Scientist: The target is an LpdD-like chaperone-like domain-containing protein from bacteria, with this sequence: MKRFPIKISKGRFKIEGLVQEIGQDILVSIWGGTHPHIGAVGIAIPRPSLRNPKKWSATSSNFTFVGHKEDTLVKNISEKLAAQLKRNVVVTAGVHWDGMTSREIKTIRNLAQKISDQILKKILLPHR

The starting minibinder is: SKLDYYMYLLRKEAGMTEEEEKKLYKFFKEEGLSKDEQAELARKIFESYEDHGTNEVLKLFVN

Predicted structure:
């Protein structure tokens, strides 16, 4: 079983996480901000695209805890990882900084996208 | 070799450019990958290719 931490930052925004390979399945937890928590969970399975069967996509479901808004974040990360790795993926995310502007929310979303790329890269590299 | 096979497939069938190929070999060297490790990564990149699209996984290693 492989387990590794992940971390990305820009300015005052730091997002951390933990990735665990559990057999063929992947479990990811992501957190950041002044009040780390779990705001949402996304679950994705890979599938061939109906429009182009040589292309892969993912079917996902997500749950957002009351008062939290990380549903889009966990959806996007889980679907990308599942489609690209062709594996089942579960993602939890909880990120919060008080008083975030719309620009700062976009910045956090972009950091979360980059952390997905970091995860893909680490999983695809051979074990060393 | 298995590496040569998959690098050929990436160039011929998966849209990898000559410039991207050079960058991928540079990545292999920078990471200190053995020939077997290079072949395994090249295989994974090739198997991620989807017709008519950019190879999104290749971009992780050559950008």
């Amino acid at each position: 079983m492989k387990r590794f931490p992940i971390k990305i930052s820009k300015g005052r925004f730091k997002i951390e996480g933990l990735v665990q390979e559990i057999g063929q399945d992947i479990l990811v937890s992501i957190w950041g901000g002044t009040h780390p928590h779990i705001g949402a969970v996304g679950i994705a399975i890979p599938r061939p695209s109906l429009r182009n069967p040589k292309k892969w996509s993912a079917t996902s479901s997500n749950f957002t805890f009351v008062g939290h808004k990380e549903d889009t974040l966990v959806k996007n990360i889980s679907e990308k990882l599942a489609a690209q790795l062709k594996r089942n993926v579960v993602v939890t995310a909880g990120v919060h900084w008080d008083g975030m502007t719309s620009r700062e929310i976009k910045t956090i979303r972009n950091l979360a996208q980059k952390i997905s790329d970091q995860i893909l890269k680490k999983i695809l590299l051979p074990h060393r | 070799s298995k590496l040569d096979y998959y690098m050929y497939l990436l160039r011929k069938e998966a849209g990898m450019t000559e410039e991207e190929e050079k960058k991928l070999y540079k990545f292999f060297k920078e990471e200190g990958l053995s020939k077997d490790e290079q072949a395994e990564l090249a295989r994974k990149i090739f198997e991620s290719y989807e017709d008519h699209g950019t190879n999104e996984v290749l971009k992780l290693f050559v950008n």

All the structures and binding effects we discuss are computed, not measured in a laboratory.

What is the expected effect of Leu41Trp/Asp51Gln, both in the binder's third helix?

Colleague: It is expected to diminish binding. Neither the starting design nor this variant settles into a reliable position on the target, so contacts cannot explain the drop or assign it to either substitution. The starting design remains the incumbent.

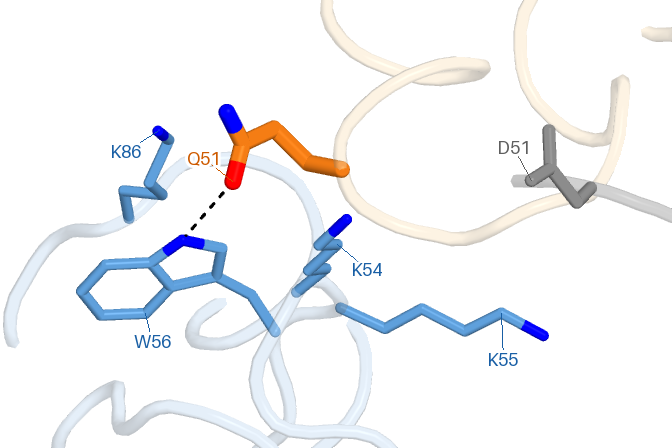
Asp51Gln near target Lys54, Lys55, Trp56 and Lys86, with the old binder overlaid on the new pose; old side chains are gray, new ones orange and target residues blue. Dashes in these pictures mark polar contacts in a single prediction; a bond that most other predictions lack is treated as absent in the text.

Scientist: Which direction does binding move with Lys44Gln, in the same helix?

Colleague: It stays about flat in the prediction. The neutral glutamine rests against target Leu124, but there is no dependable starting pose for comparison. We keep lysine.

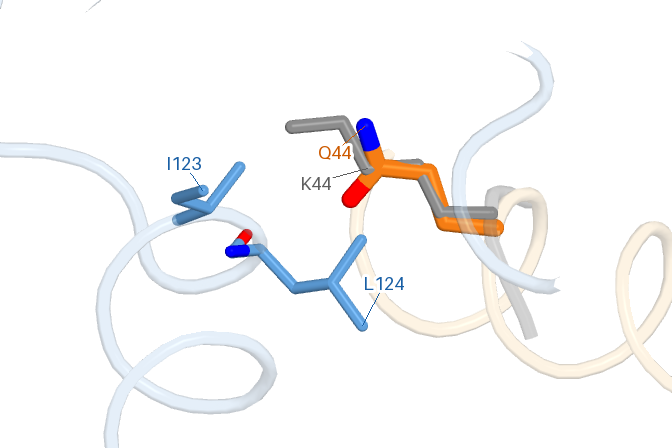
Lys44Gln beside target Ile123 and Leu124.

Scientist: Is the binder improved by Glu37Gln/Phe61Asp?

Colleague: It appears not; predicted binding worsens. The pair removes a charge from helix three and replaces an aromatic ring in helix four with an acid. Placement is uncertain before and after, and the effects cannot be separated. Neither is kept.

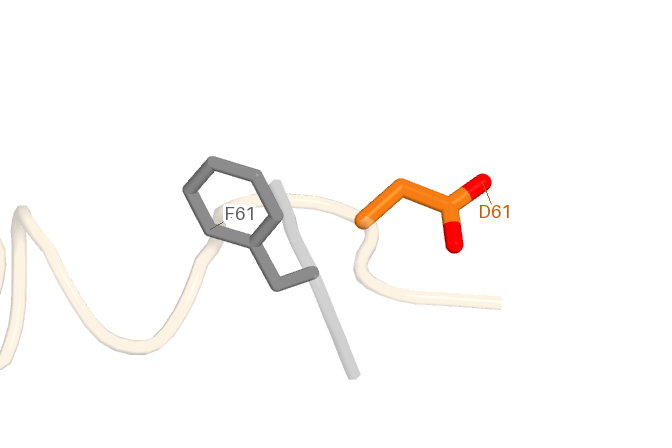
Phe61Asp, with the old binder overlaid on the new pose and no target residue near enough to draw.

Scientist: Is the Glu50Asp variant a weaker or stronger partner?

Colleague: Apparently neither, as modelled. This helix-three side chain becomes shorter but keeps its charge, and the binder still finds no definite seat. Glu50 stays.

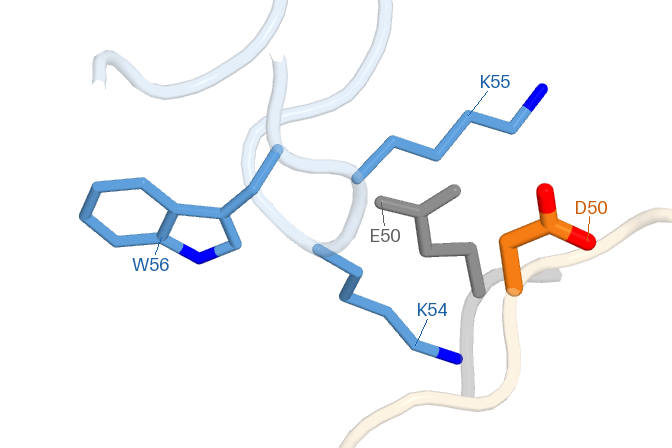
Glu50Asp near target Lys54, Lys55 and Trp56.

Scientist: Would Glu31Leu/Val57Leu disrupt binding?

Colleague: No, predicted binding looks essentially undisturbed. The pair adds hydrophobic surface to helices two and four, but the docking remains too uncertain to interpret. The incumbent stands.

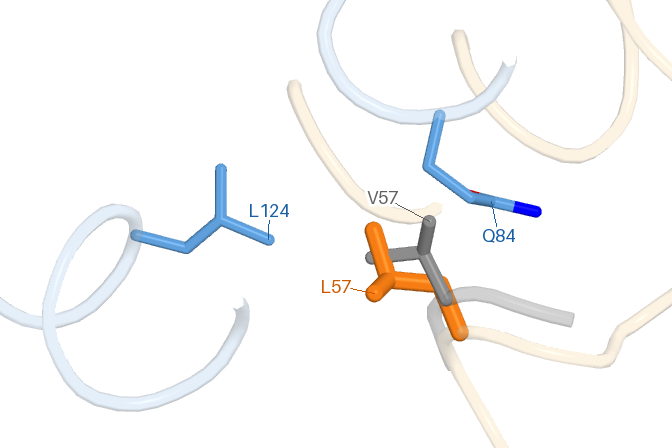
Val57Leu near target Gln84 and Leu124.

Scientist: What should we expect from Phe27Leu, in helix two?

Colleague: It is expected to enhance binding greatly, and this becomes the incumbent. The binder now has a defined pose, yet Leu27 makes no consistent contact with the target, so direct interactions don't explain the gain. Perhaps the smaller side chain lets the binder's helices fit together in a way that presents other residues better.

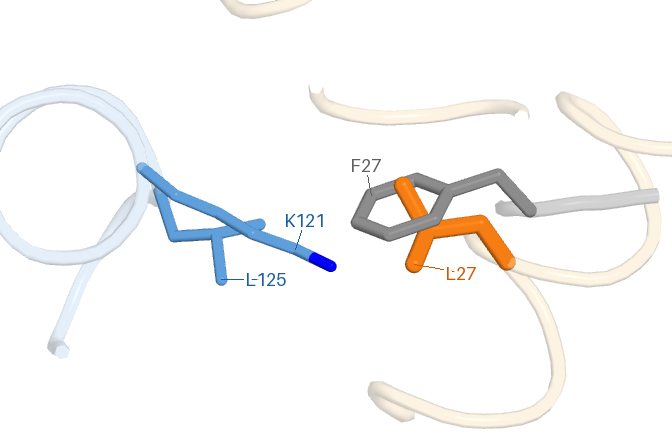
Phe27Leu with target Lys121 and Leu125.

Scientist: Which way does binding go with Glu37Pro?

Colleague: Sharply downward, by prediction. In the incumbent, Glu37 lies against Pro126 in the target's C-terminal tail. With proline, the binder has no reliable placement. Proline lacks a backbone amide hydrogen and restricts the chain, so it may distort helix three as well as remove that contact. We discard it.

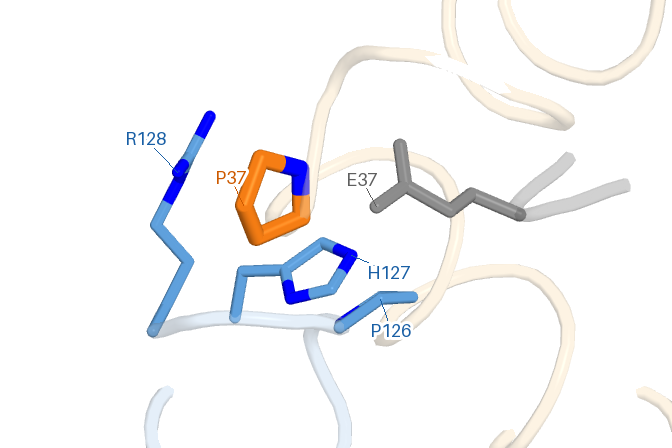
Glu37Pro near target Pro126, His127 and Arg128, with the variant overlaid on the earlier pose.

Scientist: Does Glu37Ile improve the binder?

Colleague: It appears not; modelled binding is much worse. Isoleucine still meets target Pro126, but Leu33, in the binder's neighboring loop, loses its contact with that residue. Touching the proline is evidently not enough. Glutamate's reach, flexibility or charge may suit this spot better than a branched hydrocarbon, and it stays.

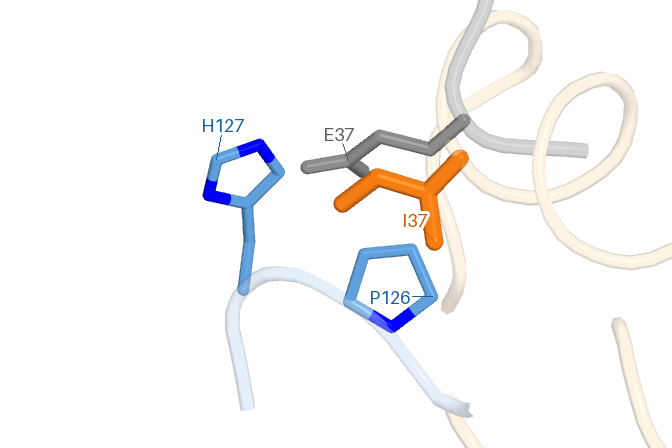
Glu37Ile beside target Pro126 and His127.

Scientist: Does Glu31His/Leu33Phe make a weaker or stronger partner?

Colleague: Stronger, the prediction suggests, and it becomes the incumbent. Glu31 lay against target Leu125 and formed a backbone hydrogen bond with Arg128, whereas His31 only grazes Leu125. In the loop, Leu33 touched Pro126, while Phe33 covers both Leu125 and Pro126. Binder Glu40 and Leu41 also come against Pro126. A broad ring plausibly suits this nonpolar stretch of tail, but neither substitution is tested alone, so they share the credit.

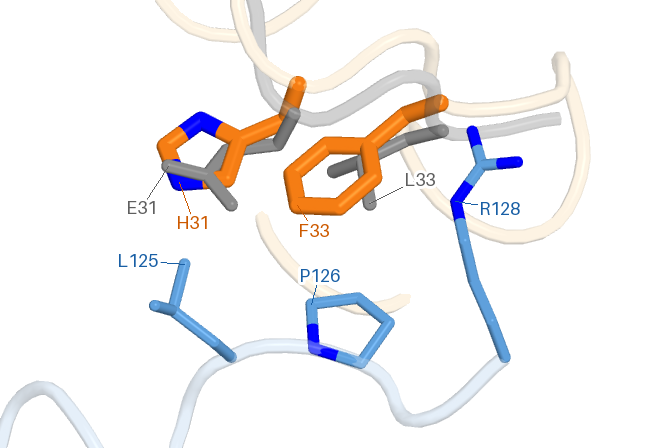
Leu33Phe and Glu31His with target Leu125, Pro126 and Arg128.

Scientist: Would Glu37Asp/Val57Lys disrupt binding?

Colleague: Yes, severely in the prediction, so both are dropped. In this incumbent, Glu37 touches target Pro126 and forms a salt bridge with Arg128, while Val57 sits against Leu124. The variant no longer docks convincingly. Aspartate may be too short, and lysine brings a charge to a hydrophobic contact; either or both could be responsible.

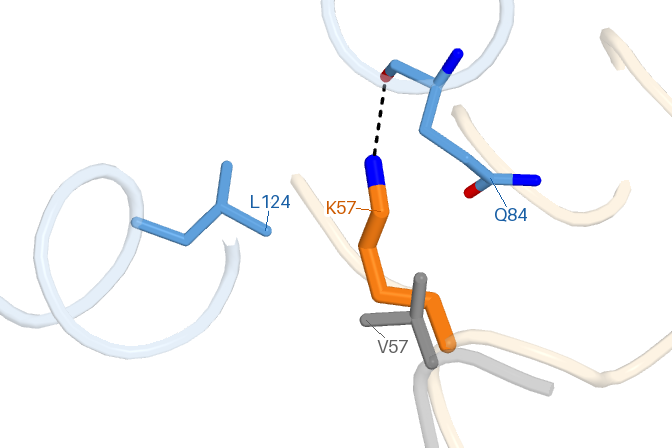
Val57Lys near target Gln84 and Leu124.

Scientist: What effect is expected from Glu50Leu?

Colleague: Diminished binding is expected. Glu50 makes a backbone hydrogen bond with target Lys55; Leu50 lacks it and merely brushes Lys54 and Lys55. An acid probably suits those positive neighbors better, which would fit the neutral result with aspartate, although that came before the pose was defined. We retain Glu50.

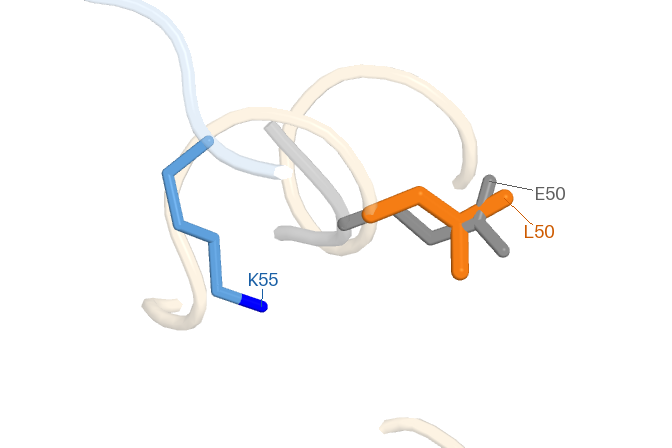
Glu50Leu beside target Lys55.

Scientist: Where does Lys44Leu take binding?

Colleague: Far downward, as computed. Lys44 lays its chain along target Leu124 and hydrogen-bonds to that residue's backbone. Leucine cannot make this bond and hardly reaches Leu124, and binder Glu40 loses contact with Pro126 too. The position seems to favor a long chain with a hydrogen-bond donor, which the earlier, tolerated glutamine also offers. Lys44 stays.

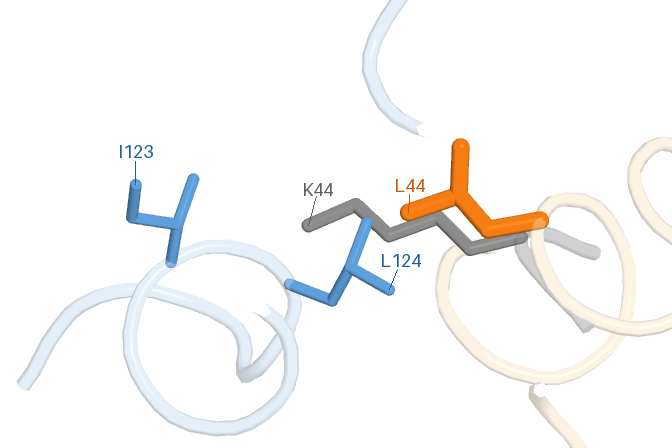
Lys44Leu beside target Ile123 and Leu124.

Scientist: Is His31Trp an improvement?

Colleague: It appears not; predicted binding falls steeply. Where histidine only skims target Leu125, tryptophan presses against it and makes a backbone hydrogen bond with Arg128. Those contacts look favorable and do not explain the loss. The incumbent keeps His31.

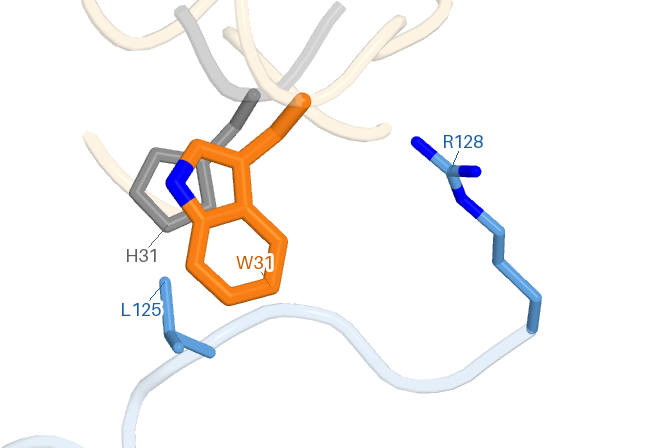
His31Trp with target Leu125 and Arg128.

Scientist: Is the Glu56Pro variant, altered in helix four, weaker or stronger?

Colleague: Much weaker, in the model. Binder Glu56 forms a salt bridge with target Lys80 and a hydrogen bond with Gln84, though it sits near the like-charged Asp117. Proline gives up those bonds and scarcely contacts Gln84, and binder Ser48 also loses its hydrogen bond to Gln84. Any relief from repulsion seems outweighed by these losses and perhaps by backbone strain. It is not adopted.

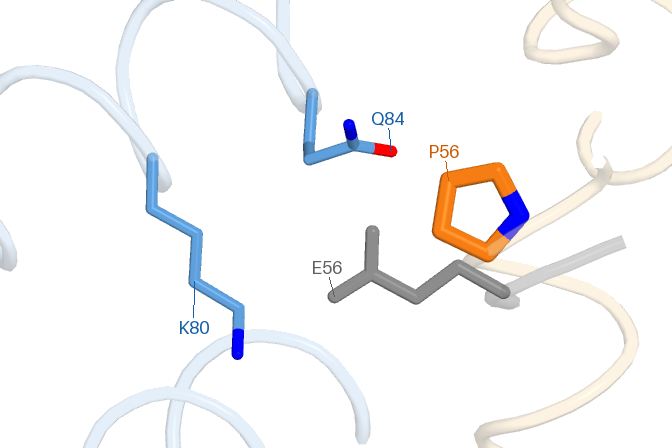
Glu56Pro near target Lys80 and Gln84.

Scientist: Would Phe61Asp on its own disrupt binding?

Colleague: Yes, it is predicted to disrupt it badly. Phe61 nestles among target Lys121, Leu124 and Leu125, and with aspartate the pose becomes unreliable. A small charged group likely cannot replace a ring against two leucines and a lysine's hydrocarbon stem. This may also have contributed to the earlier Glu37Gln/Phe61Asp result. Phenylalanine remains.

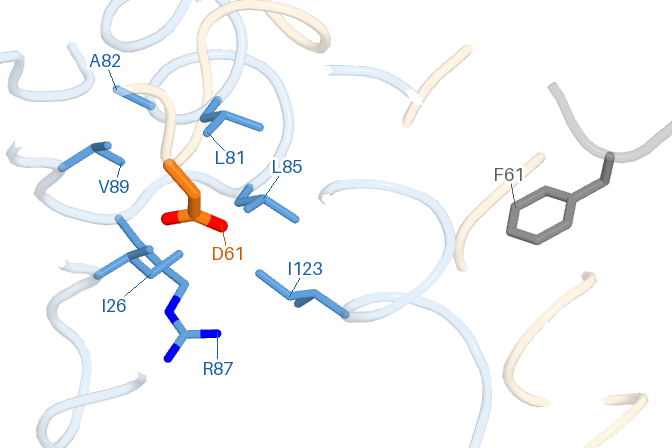
Phe61Asp, with the variant overlaid on the earlier pose and target residues including Leu81, Leu85 and Ile123 drawn.

Scientist: What is the expected effect of Glu56Tyr?

Colleague: It is expected to enhance binding, and it becomes the incumbent. Glutamate's salt bridge to target Lys80 and hydrogen bond to Gln84 go, but tyrosine lies against Lys80, Gln84, Asp117 and Leu120 and hydrogen-bonds to Asp117. An unfavorable acidic neighbor thus becomes a partner. Proline also removed the charge, so the gain probably depends on the ring filling this site and the hydroxyl pairing with the acid.

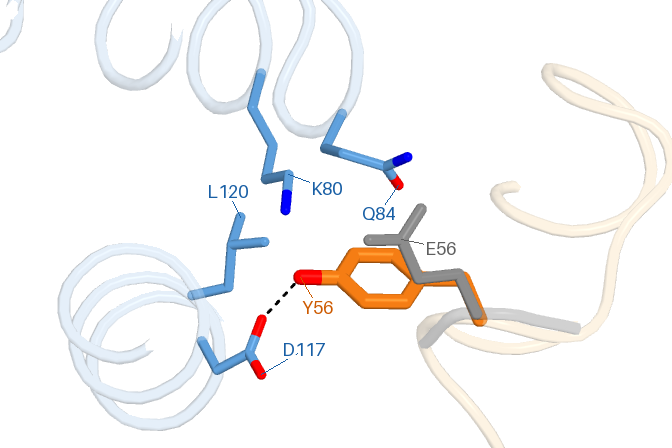
Glu56Tyr with target Lys80, Gln84, Asp117 and Leu120.

Scientist: Which direction does binding move with Leu41Met?

Colleague: Downward, according to the prediction. Leu41 sits against target Pro126. The longer methionine reaches Leu125 as well, but binder Glu40 loses its hold on Pro126. Leucine's compact shape may fit the tail better, and we keep it.

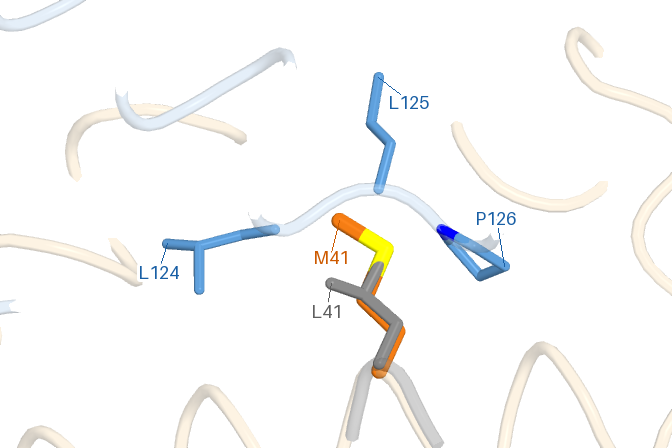
Leu41Met near target Leu124, Leu125 and Pro126.

Scientist: Is the binder improved by Leu41Asn?

Colleague: It appears not; computed binding is far worse. Leucine's contact with target Pro126 gives way to an uncertain pose for the whole binder. Asparagine is similar in size but polar, so the position probably needs hydrophobic character, with the milder methionine loss suggesting that shape matters too. The incumbent is unchanged.

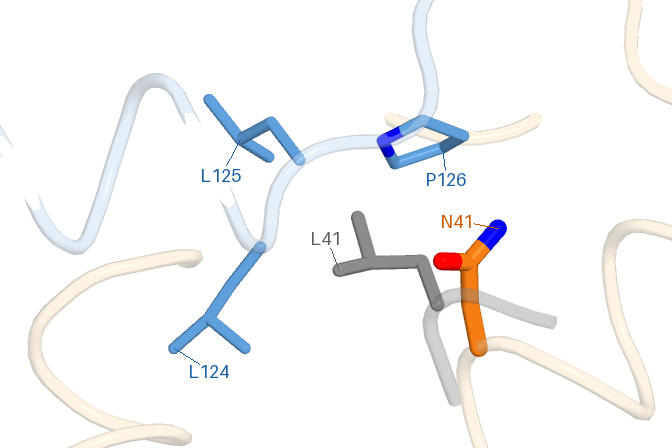
Leu41Asn near target Leu124, Leu125 and Pro126.

Scientist: Which design is best overall?

Colleague: The one carrying Phe27Leu/Glu31His/Leu33Phe/Glu56Tyr. It has a confidently modelled interface and is predicted to bind far better than the start. Its sequence is: SKLDYYMYLLRKEAGMTEEEEKKLYKLFKEHGFSKDEQAELARKIFESYEDHGTNYVLKLFVN

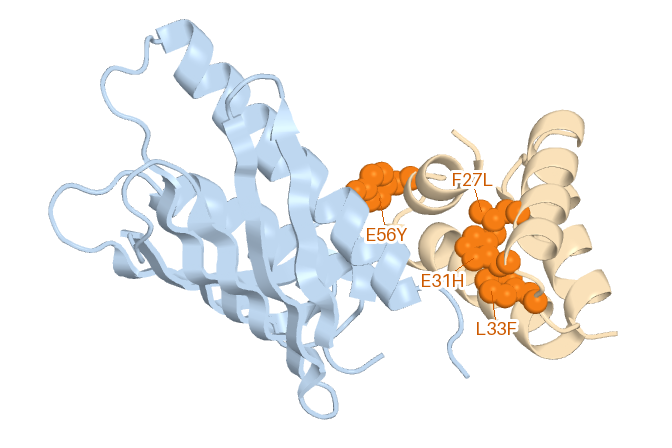
The final complex, with the target pale blue, the binder pale orange and side chains that differ from the start shown as orange spheres.

Scientist: What does this target want from a binder?

Colleague: The predictions favor nonpolar cover for target Leu124, Leu125 and Pro126, edged with long polar side chains. On the binder, that means an aromatic ring at 61, leucine at 41, and Val57 and Phe33, though those two are only varied alongside other substitutions. Glu37 and Glu40 also flank target Pro126, while Lys44 bonds to the backbone of Leu124. Binder Leu60 extends the cover to target Asp117, Leu120 and Lys121.

Between target Lys80, Gln84, Asp117 and Leu120, they favor a ring with a hydrogen-bond donor, supplied by Tyr56. Nearby, binder Ser48 bonds to target Gln84 and Glu50 to Lys55. Binder Asp51 pairs with target Lys86, and both it and His52 rest against and hydrogen-bond with target Trp56, though the variants say little about their alternatives. Leucine is favored over phenylalanine at binder position 27, despite making no steady contact.

The predictions argue against proline at 37 or 56, an acid at 61, asparagine or methionine at 41, and branched hydrophobic replacements for Glu37, Lys44 or Glu50. They also disfavor tryptophan at 31, where added contact with the target comes with weaker predicted binding.